Biochemist: Which surface of Immunity protein 26 does this minibinder cover?

The target sequence is: MHTTNYYNTFIEVSEDCPVFESEIPQQKGDNKSVALLQFEMISHNPYKYTSDEVLFNIYVLRNNLSPNQKEKEKFFSKGQACLRASPLGKRYGWGIHFDENGRMALYNLDSPEYQKLKGDISLTHLKAMRNKRR

The starting binder is: NEEEQKKLVKKQVKELAKIAQKLVEAYRKNPDKDSKEYQKLFKKLVKQYLKIKQNADYKIMKKILAMLKRIFNNGSDLDERIIKVLKQKAQ

Structural biologist: Mainly an acidic loop with a hydrophobic middle, against which the binder lays helices 1 and 3. All structures and binding outcomes here are computed, not measured.

Biochemist: The first design makes K10R, K14R and R70Y. The lysines form salt bridges with target E21 and E23, while R70 hydrogen-bonds to the backbone of target S14, E15, C17 and V19. What happens?

Structural biologist: Predicted affinity falls sharply, and no reliable pose emerges. Tyrosine probably cannot reproduce arginine's spread of hydrogen bonds, though any of the mutations could contribute.

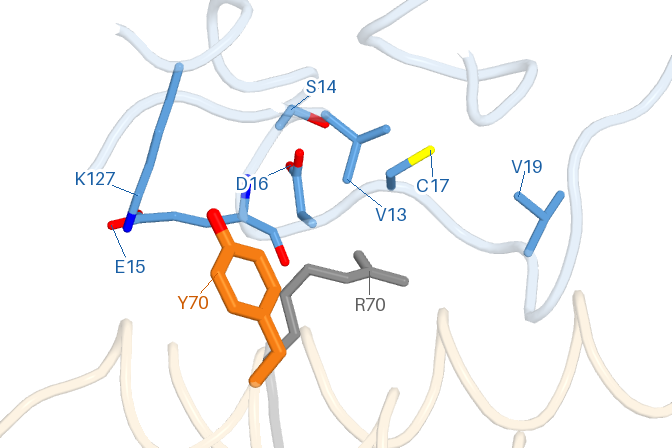
R70Y is overlaid on the earlier pose near target S14, E15 and C17, with the old side chain gray, the new orange and the target blue. In every panel, a dashed line is a polar contact in that particular model; the text counts only contacts that most of the models share.

Biochemist: What about M67F and I71R in helix 3? M67 rests on target P18 and V19, and I71 grazes target E15, D16 and C17.

Structural biologist: There is a large fall in predicted affinity, with no dependable placement of the binder. Both replacements are bigger and may crowd the loop.

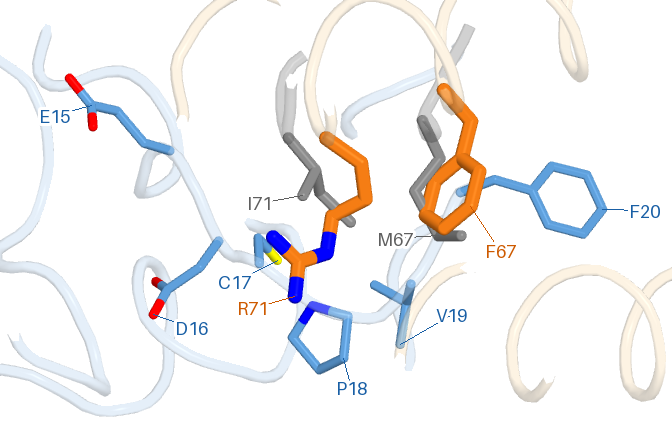
M67F and I71R appear beside target E15 through F20.

Biochemist: And K14N with I60N? K14 pairs with target E23, and I60, in helix 3, lies against target F20.

Structural biologist: Predicted affinity falls steeply, leaving the pose uncertain. Short, neutral asparagine cannot keep the salt bridge and may suit the aromatic ring poorly.

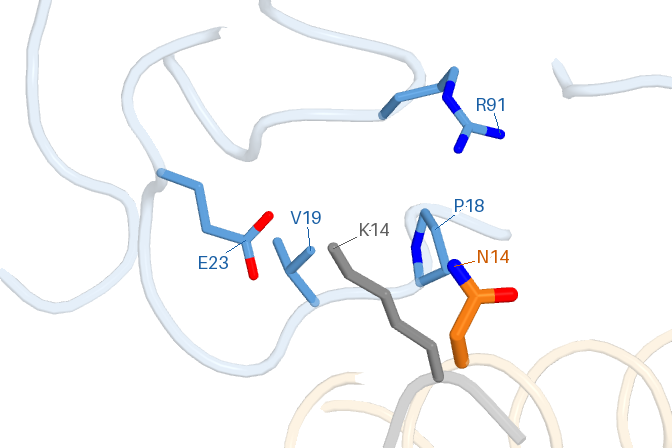
K14N is shown with target P18, V19, E23 and R91.

Biochemist: Next come Q21K, R28K and I71L. In helix 1, Q21 hydrogen-bonds to target D16's backbone and R28 touches target R134; I71 skims the loop.

Structural biologist: Predicted affinity falls. K21 gains a salt bridge to target D16, which L71 also touches, but K28 has no lasting contact, and binder R70 loses its bonds to target S14 and E15. Those losses may outweigh the gains.

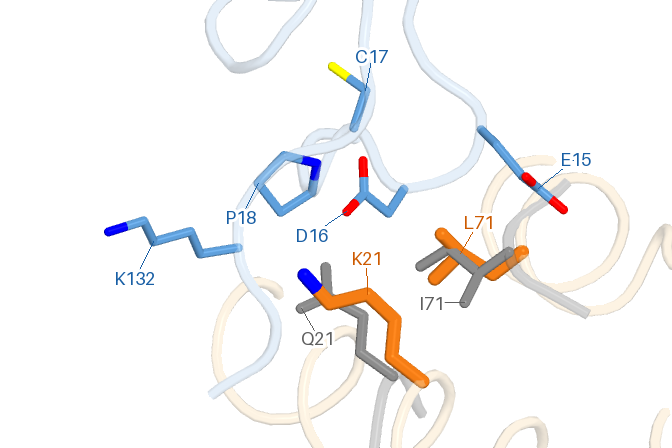
Q21K and I71L are drawn near target E15, D16 and C17.

Biochemist: How about R28E and I60T, where R28 meets target R134 and I60 meets target F20?

Structural biologist: Predicted affinity rises, and this becomes the baseline. E28 forms a salt bridge with R134, while T60 stays on F20. Target E21 switches partners from binder K10 to K63. Replacing like charges with opposite ones plausibly helps, although neither mutation is isolated.

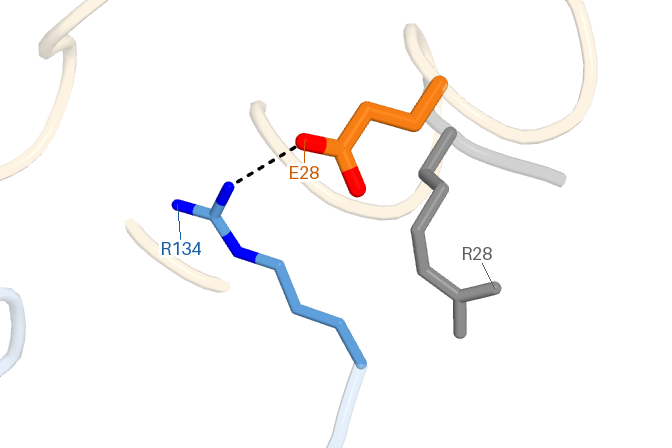
R28E is shown beside target R134.

Biochemist: From there, what do E28K and R70K do? E28 has that bridge to target R134, and R70 holds the target loop's backbone.

Structural biologist: They bring a steep fall in predicted affinity and no trustworthy pose. K28 may restore repulsion, and lysine lacks the flat guanidinium group that lets arginine bond in several directions.

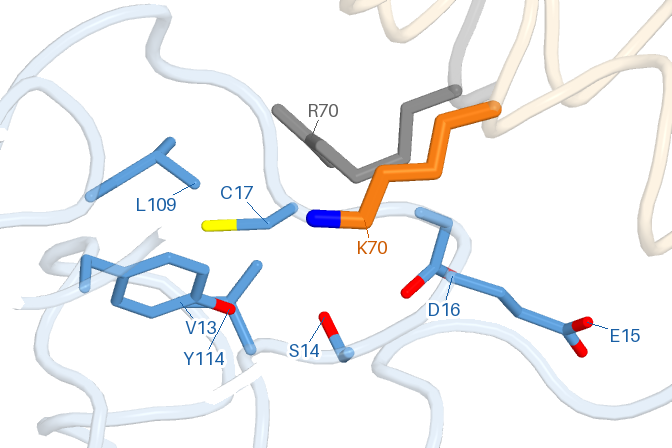
R70K appears with target V13 through C17.

Biochemist: And E25Q with M67F? E25, in helix 1, pairs with target K132; M67 covers target P18 and V19.

Structural biologist: Predicted affinity falls sharply. The binder shifts, F67 settles on target V19 and F20, and the salt bridges to target K132, E23 and R134 disappear. The lost charge, the rigid ring or both could be responsible.

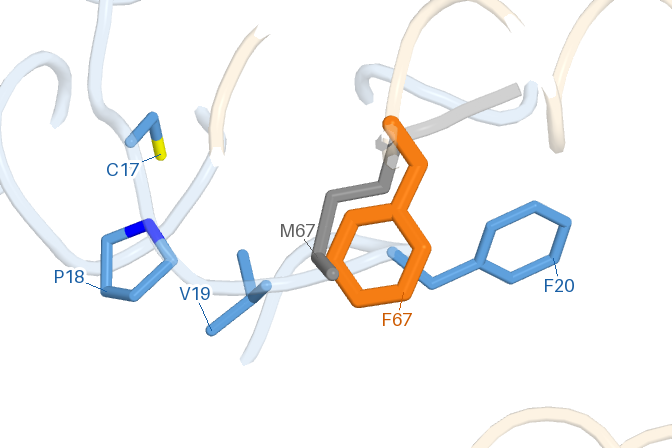
M67F is drawn against target C17, P18, V19 and F20.

Biochemist: What of K6R and K14R in helix 1? In this baseline K6 has no stable partner, and K14 pairs with target E23.

Structural biologist: Predicted affinity rises, so both carry forward. R6 touches target F20 and bridges to E21. R14 keeps target E23, touches P18 and hydrogen-bonds to R91's backbone, despite that residue's positive charge. Arginine's reach and extra donors probably help.

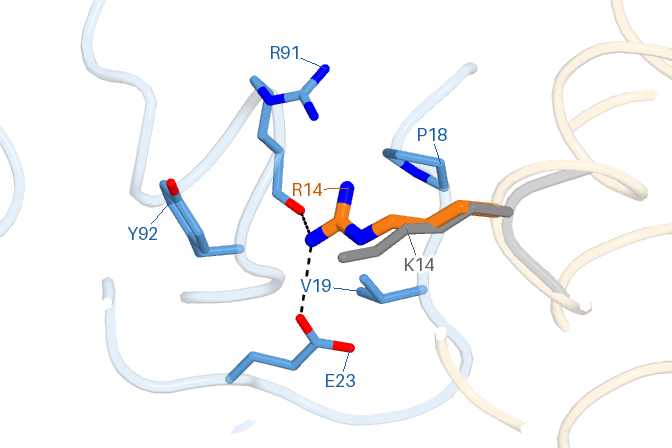
K14R is shown among target P18, E23, R91 and Y92.

Biochemist: Then consider R14M, A17W and N74H. R14 has those contacts, A17 sits on target P18, and N74, in a binder loop, hydrogen-bonds to target E15.

Structural biologist: The result is a fall in predicted affinity. W17 adds contact with target D16 and H74 bonds to target R134, but M14 retains only P18, and binder R70 loses its bond to target E15. The additions apparently cannot replace the lost polar contacts.

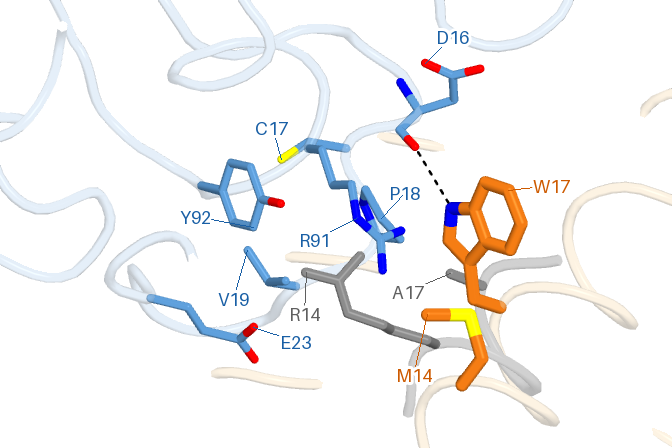
R14M and A17W appear near target D16, P18, E23 and R91.

Biochemist: What does R70K do alone, given R70's bonds to the target backbone?

Structural biologist: Predicted affinity falls a long way, and the pose becomes unreliable. Since the charge is unchanged, arginine's shape and hydrogen bonding seem to be what this site needs.

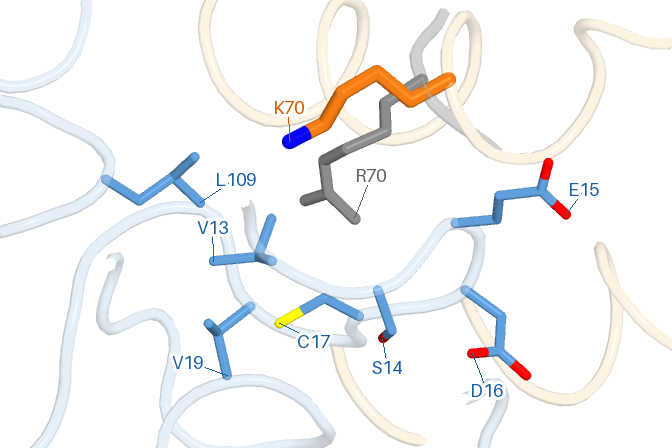
R70K is drawn with target S14, E15, C17 and V19.

Biochemist: And R14L with K63H? R14 engages target P18, E23 and R91. K63, in helix 3, lies on target F20 and bridges to E21 and D110.

Structural biologist: Predicted affinity falls heavily, without a credible pose. Removing positive charges that face acidic residues is the likely cause, but their shares cannot be separated.

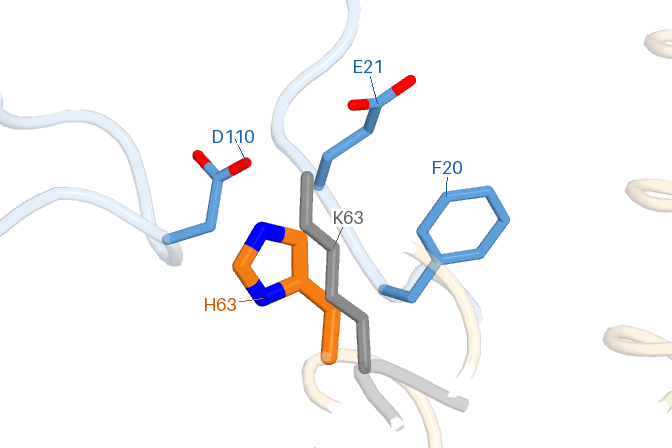
K63H is shown with target F20, E21 and D110.

Biochemist: Next are V13G, Q21N and F42L. Binder V13 touches target F20, Q21 touches target D16, and F42, in helix 2, has no consistent target contact.

Structural biologist: Predicted affinity rises, making this the baseline. N21 hydrogen-bonds to D16's backbone. G13 hardly reaches F20, but binder M67 now meets that ring and leaves target P18, while binder R6 loses its salt bridge. The new bond or the repacking may help; no single mutation can take the credit.

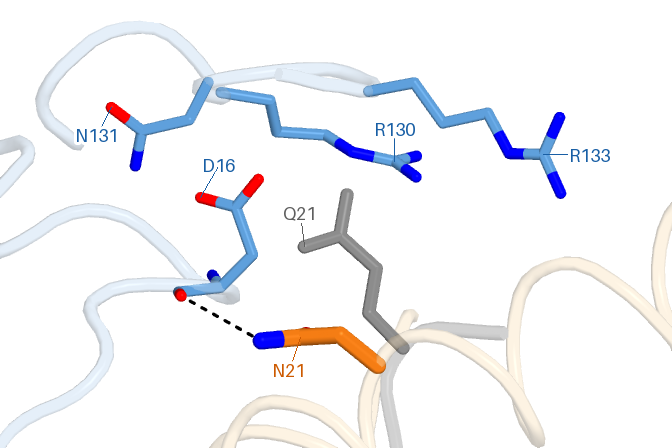
Q21N appears near target D16, R130, N131 and R133.

Biochemist: What about I64V, trimming a helix 3 side chain that rests on target F20?

Structural biologist: Predicted affinity is essentially unchanged, and the baseline keeps I64. Valine still reaches F20, so the extra carbon seems dispensable.

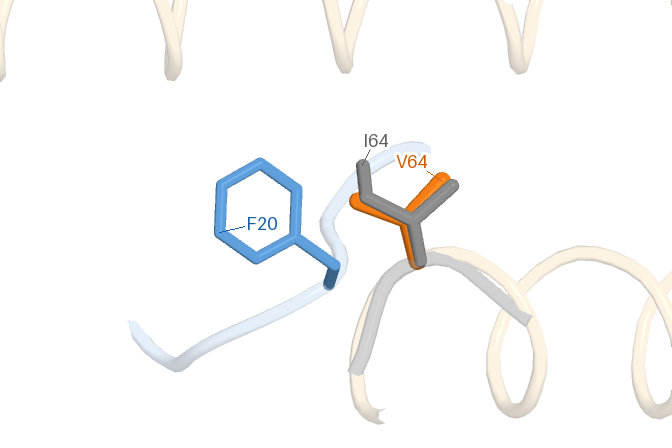
I64V is drawn beside target F20.

Biochemist: And D79S? D79 lies in helix 4, without a regular partner on the target.

Structural biologist: Predicted affinity rises, and S79 joins the baseline. Serine has no regular partner either, so the contacts do not explain the gain.

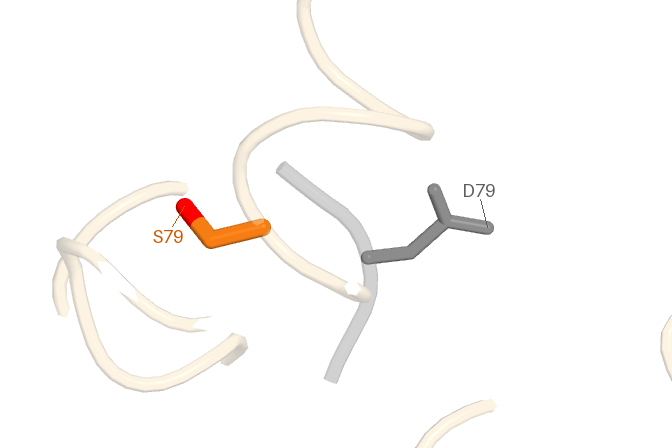
D79S is shown with no target residue close enough to draw.

Biochemist: How do R14L and N21K fare? R14 now contacts target V19, E23 and R91, and N21 bonds to target D16's backbone.

Structural biologist: Predicted affinity falls. K21 preserves the D16 contacts, whereas L14 touches only target P18. That points to arginine's lost salt bridge and hydrogen bond as the likelier cost.

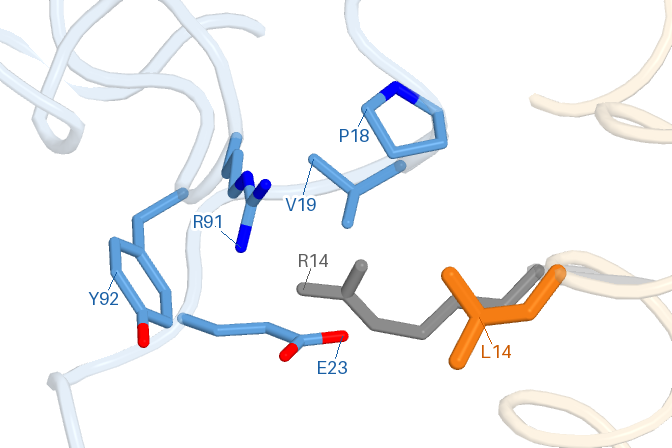
R14L appears among target P18, V19, E23 and R91.

Biochemist: What about K63W and I71M? K63 spans target F20, E21 and D110, while I71 brushes target E15 and C17.

Structural biologist: A large fall in predicted affinity follows. W63 touches F20 and D110 but cannot form salt bridges, and M71 meets target D16. Binder R14 and N21 also lose their bonds to the target backbone. Lost charge and added bulk may both matter.

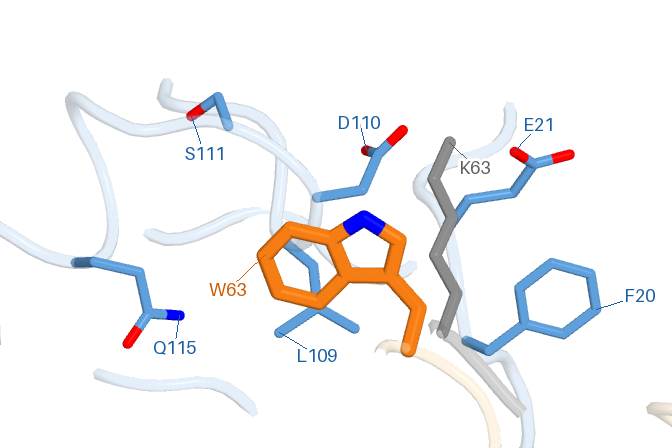
K63W is drawn with target F20, E21 and D110.

Biochemist: And R14Q with R70N? R14 reaches target V19, E23 and R91, and R70 bonds along the target loop.

Structural biologist: Predicted affinity falls sharply. Q14 scarcely reaches the target, and N70 keeps only the bond to target S14. Binder K10 takes over target E23, but the shorter, neutral amides appear to be poor substitutes for arginine.

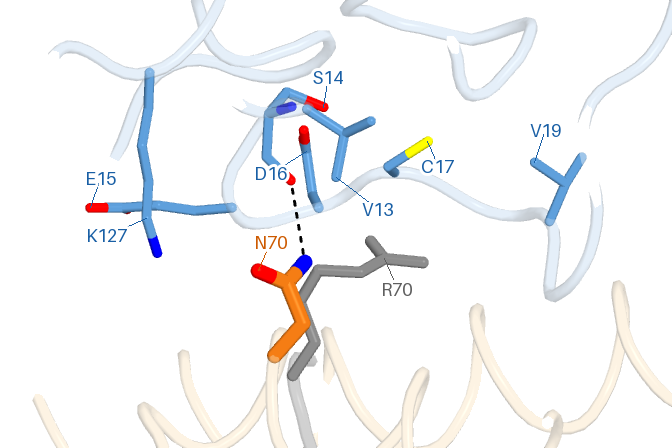
R70N is shown near target S14, E15, C17 and V19.

Biochemist: What comes of N21Y, M67F and I71F? N21 bonds to target D16, M67 covers target V19 and F20, and I71 lightly touches the loop.

Structural biologist: Predicted affinity falls steeply. Y21, F67 and F71 add contacts with target K132, P18 and D16, respectively, yet binder R14 loses target V19 and R91. The rings may keep the helices from seating well.

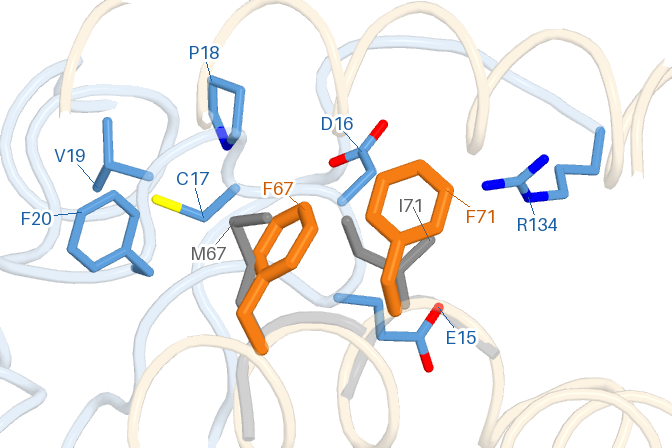
M67F and I71F appear with target D16, P18, V19 and F20.

Biochemist: Which design is best overall?

Structural biologist: The one carrying K6R, V13G, K14R, Q21N, R28E, F42L, I60T and D79S. Its predicted affinity is far above the starting binder's, and its interface is modelled with confidence.

Its sequence is: NEEEQRKLVKKQGRELAKIANKLVEAYEKNPDKDSKEYQKLLKKLVKQYLKIKQNADYKTMKKILAMLKRIFNNGSDLSERIIKVLKQKAQ

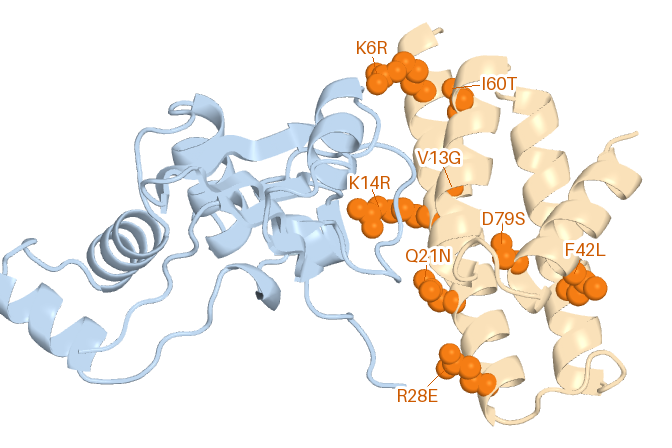
The final complex shows the target in pale blue and the binder in pale orange, with mutated side chains as orange spheres.

Biochemist: So what does this target want from a binder?

Structural biologist: The predictions most clearly favor arginine at binder position 70, bonding to the loop's backbone; even lysine cannot substitute. They also favor complementary charges, with binder R14 facing target E23, K63 between target E21 and D110, and E28 facing target R134. Binder N21 offers a compact hydrogen-bond donor to target D16. Binder V9, A17, T60, I64 and M67 cover target P18, V19 and F20 with small or medium side chains, and valine also serves at 64.

They argue against replacing R70, removing the positive charge at binder 14 or 63, or putting phenylalanine at 67 and bulkier residues at 71, though only the R70 warning is backed by a mutation made alone.